# Tuning a nanobody against a bacterial CdiI immunity protein

The target is a bacterial CdiI immunity protein domain-containing protein.

Target sequence: MGLLYPTMRRELFEYLEWLSRAPSPSSEKDQEMVDHVVHFFFDDTGLADDPLRAVGAFLYDRQEAVAVARVVAEIDQILLRYGTERPNRFYLQAPEWAELTRLAGDTYRRLVTSDTALEES

Starting nanobody, numbered sequentially along its chain: EVQLVESGGGLVQAGGSLRLSCAASGSISRILSMGWYRQAPGKQRVVVASIFGEEVIKYSNSVKGRFTISRDNAKNTVYLQMNSLKPEDTAVYYCWLRLSLDDNYWGQGTQVTVSS

The predicted pose of the binder on its target:
Amino acid sequence: MGLLYPTMRRELFEYLEWLSRAPSPSSEKDQEMVDHVVHFFFDDTGLADDPLRAVGAFLYDRQEAVAVARVVAEIDQILLRYGTERPNRFYLQAPEWAELTRLAGDTYRRLVTSDTALEES
Amino acid sequence: EVQLVESGGGLVQAGGSLRLSCAASGSISRILSMGWYRQAPGKQRVVVASIFGEEVIKYSNSVKGRFTISRDNAKNTVYLQMNSLKPEDTAVYYCWLRLSLDDNYWGQGTQVTVSS
Repeated sequence: MGLLYPTMRRELFEYLEWLSRAPSPSSEKDQEMVDHVVHFFFDDTGLADDPLRAVGAFLYDRQEAVAVARVVAEIDQILLRYGTERPNRFYLQAPEWAELTRLAGDTYRRLVTSDTALEES
Repeated sequence: EVQLVESGGGLVQAGGSLRLSCAASGSISRILSMGWYRQAPGKQRVVVASIFGEEVIKYSNSVKGRFTISRDNAKNTVYLQMNSLKPEDTAVYYCWLRLSLDDNYWGQGTQVTVSS
């Protein structure tokens, strides 16, 4: 049952929770988090490349991997539409960010449900 | 170093069908995402359908249930099957291929015109 990298699962929770909150585009902290989120999903974890490789490492199953992949896909679409070189407040203000927020919240709750179910078994 | 060749556009009556193809050639080791945008006269380019990785498919609300995106990995080709076409589907359709966040390719576009 145990995951190889439970600390990385905690980090994923923190990014999903942050994504699920309404953005504050003038906040320097929120602007910096855009960079951190992109690096986490696209550079640090391989989740953009193949989220199934995280199963056993910090995801429990394919259903979690697909849910996370949907979040990454939405970030990808925003960056495809606007490019990667806009000021970060631009992305926080983009209309498409609202769908990312909703999807991240749904995904966060799914992962919490998985953790709760395993604690009760 | 990647070239995209689009085909399958044209004129069709409302209710008809078209199948768009986009064949990619060149140095392609891995695909982050691919799909189709469209741009109607005087409007912004909007996503119609996309495939992220191998399994995440998304459609705009205006085409759900009518359009189907698919890919053939052996041919590096993405398809858009467009059924039950409406005049509001009239646009130039562009395919894209994204190898990484900074490595993107776009087709030249193919015109789809749906007459009533």

Every structure and binding outcome here comes from computation, not from experiment.

## Around target D76

R98L, in the binder's CDR3, is predicted to strongly disfavor binding. In the starting design, which is the current lead, R98 forms a salt bridge with target D76 and rests against target L80. The mutant has no reliable bound pose. Leucine could offer a hydrophobic surface but cannot pair with an acid, so the lost charge is a likely cause.

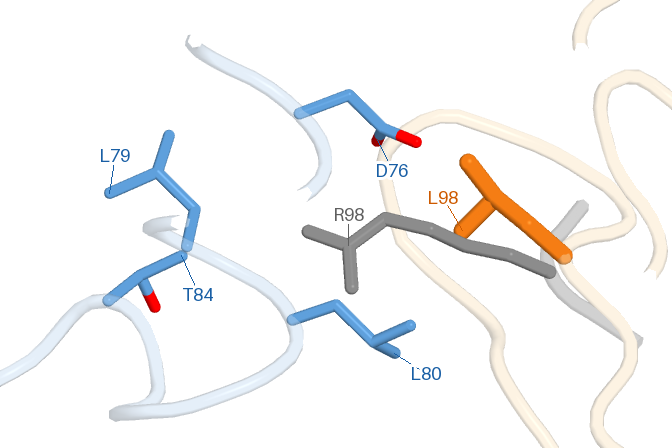
R98L overlaid on the earlier pose near target D76, L79 and L80, with the old side chain gray, the new one orange and target residues blue. In every panel, a dashed line is a polar contact in that particular model; the text counts only contacts that most of the models share.

The F52Y mutant, altered in CDR2, loses much of its predicted affinity. Binder F52 lies against target A48, V72, A73 and D76, a largely nonpolar patch. Tyrosine adds only a hydroxyl, yet no dependable complex emerges. That group may be hard to accommodate with the binder seated as it is.

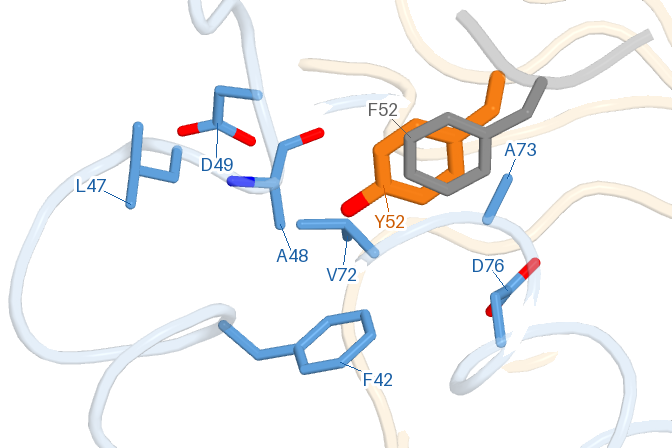
F52Y beside target A48, V72, A73 and D76.

In the computational screen, S33D in CDR1 is predicted to weaken binding sharply. Binder S33 hydrogen bonds to target D76, whereas the mutant finds no convincing placement. Aspartate would put one negative charge beside another, probably turning an attraction into a repulsion.

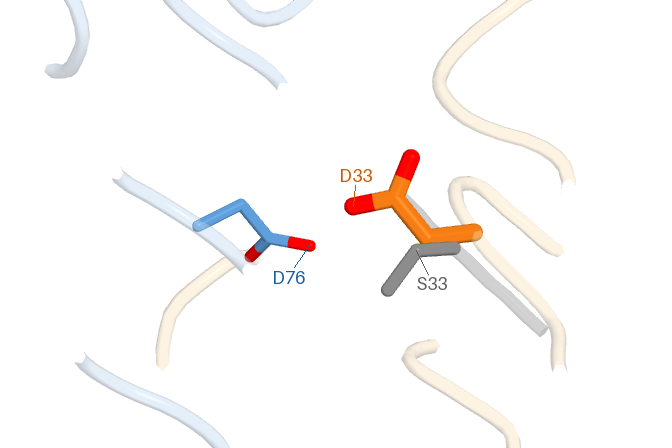
S33D overlaid on the earlier pose, next to target D76.

## CDR1 and CDR2 against the target's loop and helices

Next come L32M in CDR1 and F52Y and K58L in CDR2, made together. The predicted verdict is a gain, and this mutant becomes the current lead. Where binder L32 touched target A48, the longer, flexible M32 also reaches F42 and D49. Binder Y52 lies against target P51, V72 and A73 and hydrogen bonds to D76. Binder L58 gives up the lysine's salt bridge with target E74 and packs against A69 and R70.

The whole binder shifts. Its Q44 and V47 meet target R81 and Q77, respectively, and its G53 forms a backbone hydrogen bond with target D49. Binder V56 leaves target A69 and R70, and binder L101 leaves target L79. F52Y was harmful alone, so its value evidently depends on the surrounding residues.

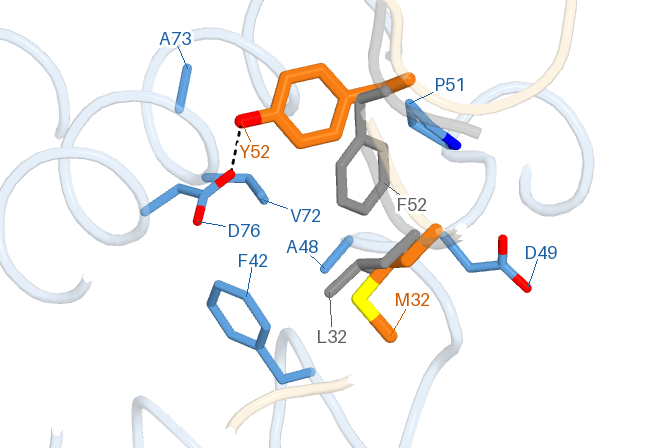
F52Y and L32M near target F42, A48, D49, P51 and D76, with the old binder overlaid on the new pose.

For the binder carrying the reversion M32L, predicted association is heavily disfavored relative to the current lead. Methionine spans target F42, A48 and D49, while leucine keeps only D49. This mutant isolates position 32 and shows that methionine matters alongside binder Y52 and L58, perhaps because its unbranched chain can thread toward the target's aromatic ring.

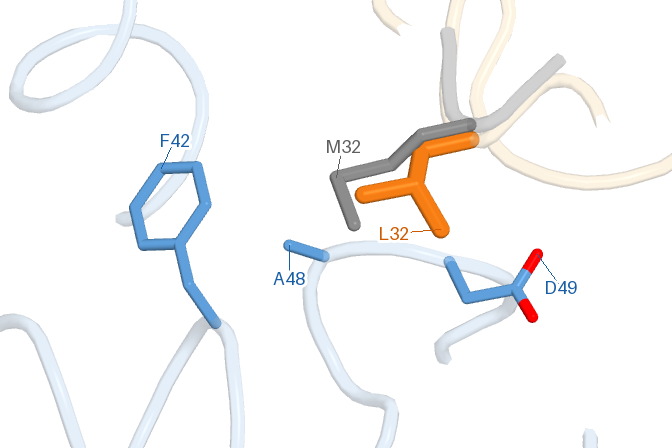
M32L beside target F42, A48 and D49.

With Y52N in place, the modelled binder appears to underperform the current lead. Asparagine only grazes target P51, losing both the packing against V72 and A73 and the hydrogen bond to D76. A small polar group seems unable to stand in for the ring.

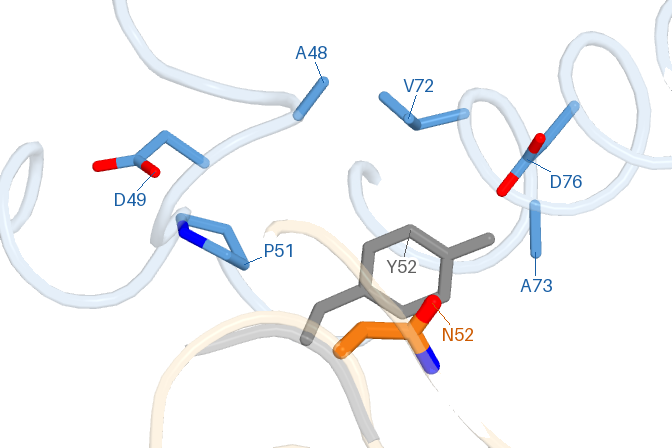
Y52N near target P51, V72, A73 and D76.

M32Y and L58M together are predicted to disfavor binding. Binder Y32 keeps target A48 and D49 but misses F42. Binder M58 adds target A73 to its contacts with A69 and R70, and binder K64 no longer sits near the like charge of target R70. The lost F42 contact may outweigh these apparent benefits, although the two mutations cannot be judged separately.

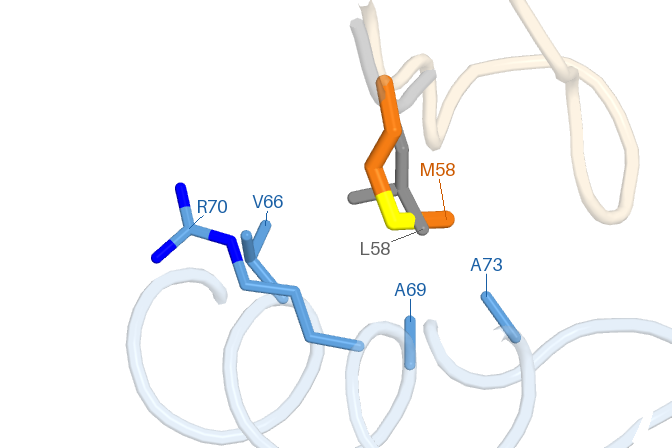
L58M against target V66, A69, R70 and A73.

The Y52L mutant loses predicted affinity. Leucine packs against target A69 and V72, but gives up P51, A73 and the hydrogen bond to D76. Binder E55 also loses a backbone hydrogen bond to target R62. Hydrophobicity alone does not seem to replace tyrosine's shape and polar tip.

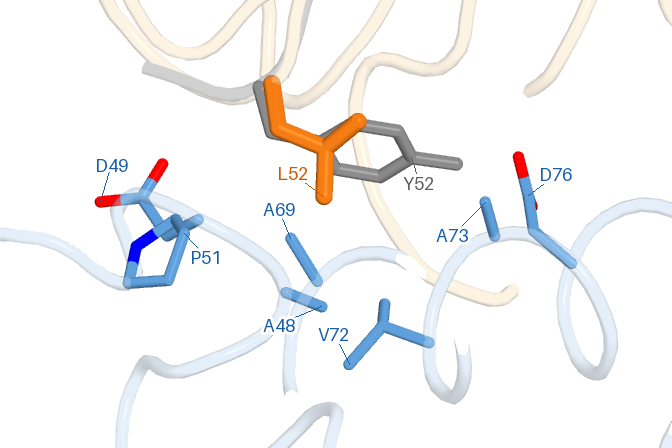
Y52L among target P51, A69, V72, A73 and D76.

## CDR2 and the neighboring binder loops

The combination of S33N, Y52A and L101Y is predicted to weaken binding severely. In the current lead, binder S33 and Y52 both hydrogen bond to target D76, and L101 in CDR3 rests on target V38 and F42. The mutant cannot be placed with confidence. Alanine removes the ring while the other two mutations add bulk, and any of them could contribute.

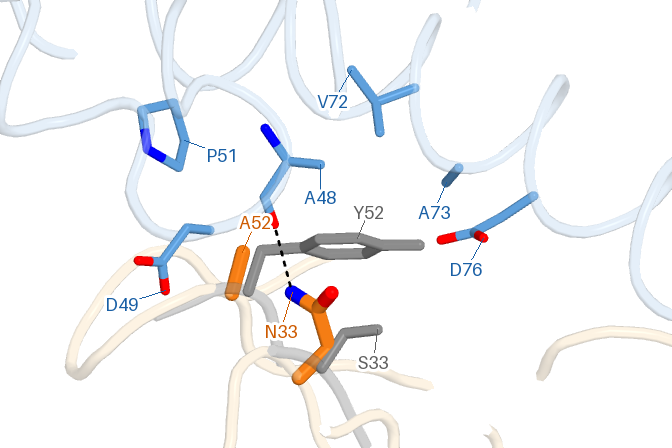
Y52A and S33N near target P51, V72, A73 and D76.

Another mutant joins M32Q with the CDR2 mutations G53Y and L58D. The computed verdict is a large loss, with no trustworthy pose. Glutamine makes the side chain facing target F42 more polar. Tyrosine adds bulk where glycine's backbone bonded to target D49, and aspartate puts a charge where leucine packed on target A69 and R70. The result does not single out any one of them.

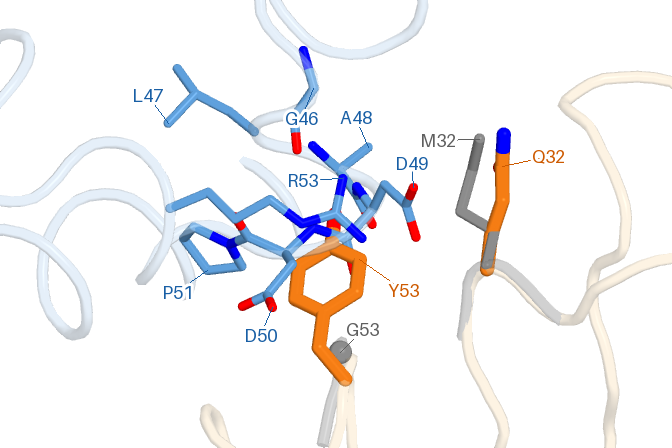
G53Y and M32Q overlaid on the earlier pose, near target A48, D49, D50 and P51.

For the binder carrying Y52T and L101H, modelled association falls far below that of the current lead. No stable placement is found. Threonine is probably too short to cover target P51, V72 and A73 and still reach D76, while histidine is a more polar partner than leucine for target V38 and F42.

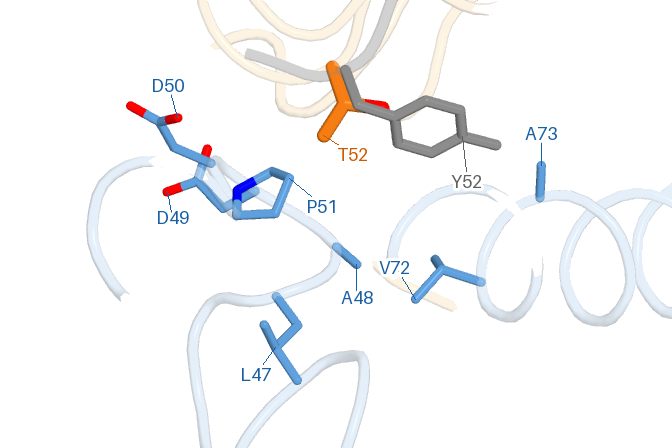
Y52T near target P51, V72 and A73.

With Y52G and E55P in CDR2 and D102I in CDR3, the binder is expected to trail the current lead by a wide margin. Its bound pose is uncertain. Glycine removes the tyrosine side chain entirely. Proline stiffens the backbone and cannot keep E55's salt bridge with target R62. Isoleucine removes a like-charge pairing with target E85, but also the means to hydrogen bond to target T84.

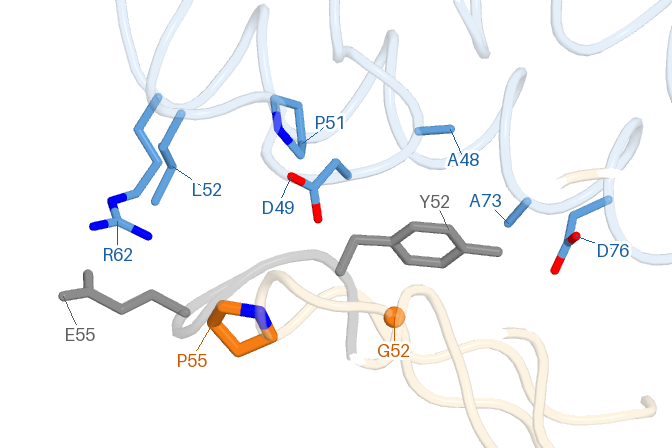
Y52G and E55P near target P51, L52, R62, A73 and D76.

## The target's A48–D50 loop and the helix bearing L80

M32W, paired with W96P in CDR3, is predicted to disfavor binding. Binder W32 keeps target F42, A48 and D49, adds D76, and hydrogen bonds to the A48 backbone. Binder L101 also regains target L79. However, binder P96 loses the tryptophan's hold on target L80, R30 loses its salt bridge with target D49, and Y52 and R98 lose packing against target V72 and D76, respectively. Richer contacts at one position need not improve the whole interface.

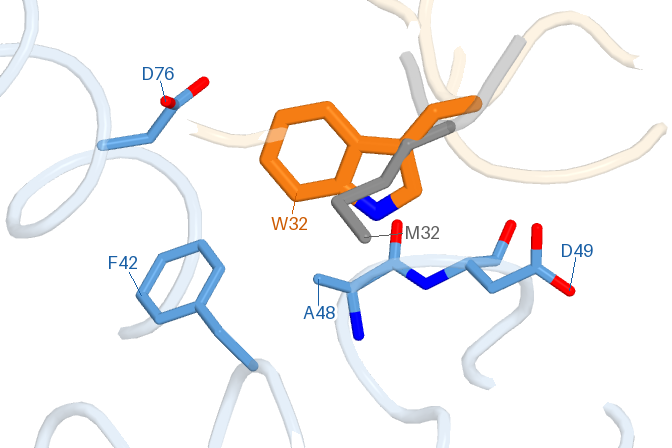
M32W beside target F42, A48, D49 and D76.

The G53F mutant gains predicted affinity and becomes the current lead. Glycine offered a backbone hydrogen bond to target D49, whereas phenylalanine packs against target A48, P51, A69 and V72. The ring plausibly fills a nonpolar space between loop and helix. Tyrosine at this position came with two other mutations, so that earlier loss did not rule out an aromatic residue.

The pose shifts again. Binder R30 moves its salt bridge from target D49 to D50, and binder S50 hydrogen bonds to target Q77. Binder M32 and Q44 lose their packing against target D49 and R81, respectively.

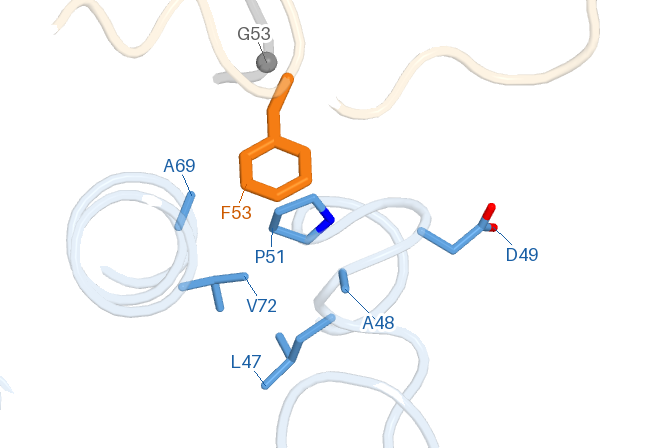
G53F among target A48, P51, A69 and V72, with the old binder overlaid on the new pose.

In the screen, R30S in CDR1, I57V in CDR2 and R98Y in CDR3 are together predicted to weaken binding greatly. The mutant has no credible pose. It lacks both arginines that pair with target D50 and D76, a likely cause that agrees with R98L. Binder I57 bonds to target R70 through its backbone, which valine could in principle preserve.

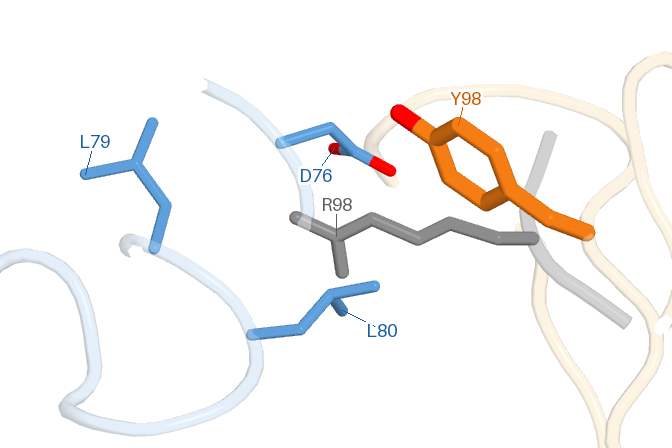
R98Y beside target D76, L79 and L80.

Next are M34V in CDR1 and W96L in CDR3. The predicted verdict is a gain, and both pass into the current lead. Neither methionine nor valine at binder position 34 makes lasting contact with the target, and L96 packs against target L80 as tryptophan did. In the binder, Y37 takes over from S50 in hydrogen bonding to target Q77, and W106 leaves target L80. These contacts do not clearly explain the gain or show which mutation supplies it.

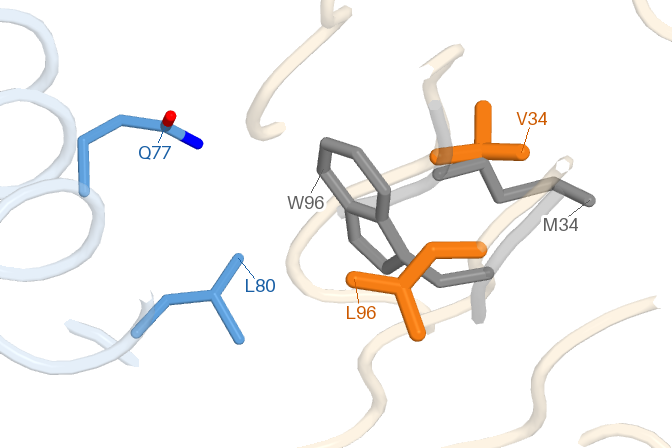
W96L and M34V, with target Q77 and L80.

For the binder carrying Y52R and E55Y, predicted association is strongly disfavored relative to the current lead. By now binder Y52 packs on target A73, D76 and Q77 and hydrogen bonds to the last two, while binder E55 pairs with target R62. The mutant yields no reliable complex. Arginine might suit D76, but the loss of the ring and of the glutamate's charge may cost more.

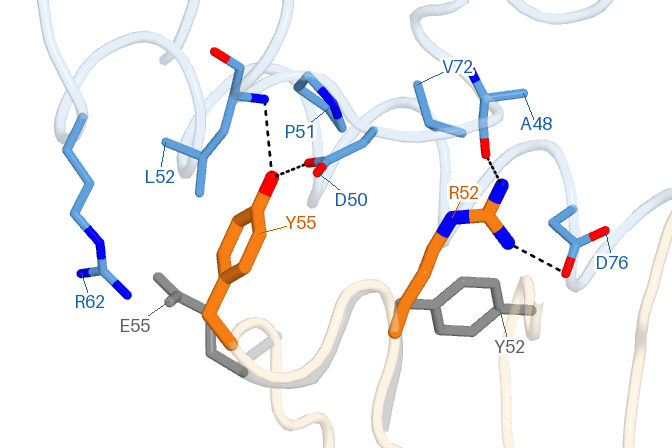
Y52R and E55Y near target P51, R62, V72 and D76.

## What this target wants

The best design carries L32M, M34V, F52Y, G53F, K58L and W96L. It has a confidently modelled interface and is predicted to bind far better than the starting nanobody.

Final sequence: EVQLVESGGGLVQAGGSLRLSCAASGSISRIMSVGWYRQAPGKQRVVVASIYFEEVILYSNSVKGRFTISRDNAKNTVYLQMNSLKPEDTAVYYCLLRLSLDDNYWGQGTQVTVSS

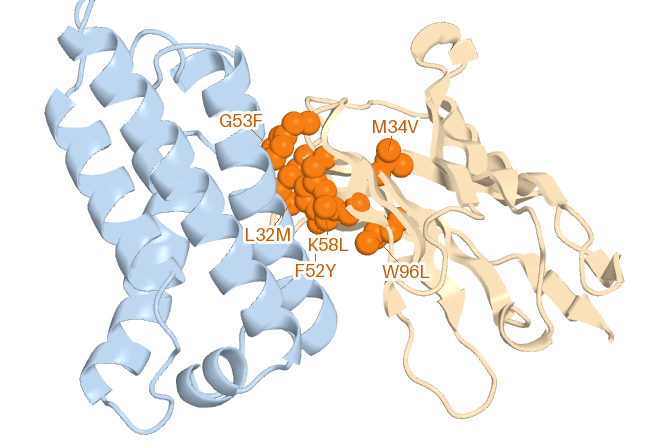
The final complex, with the target pale blue, the binder pale orange and side chains that differ from the start as orange spheres.

The predictions favor an aromatic pair in CDR2. Binder F53 covers target A48, P51, A69 and V72, while Y52 lies on target A73 and hydrogen bonds to D76 and Q77. Tyrosine is favored only in context, with the flexible methionine at binder position 32, which finally rests against target D76.

Around this center, the models favor complementary charges: binder R98 for target D76, R30 for target D49 and D50, and E55 for target R62. Binder leucines supply the packing, with L58 on target A73 and Q77, L96 on L80, and L101 on F42 and L79. From the framework, binder Y37 and Q44 hydrogen bond to target Q77 and R81, respectively.

The predictions argue against an acid at binder position 33, removing the charge at 98, returning to leucine at 32, or giving up the ring at 52. Proline at 55 or 96 and histidine or tyrosine at 101 appear only in losing combinations, so the case against them is less certain.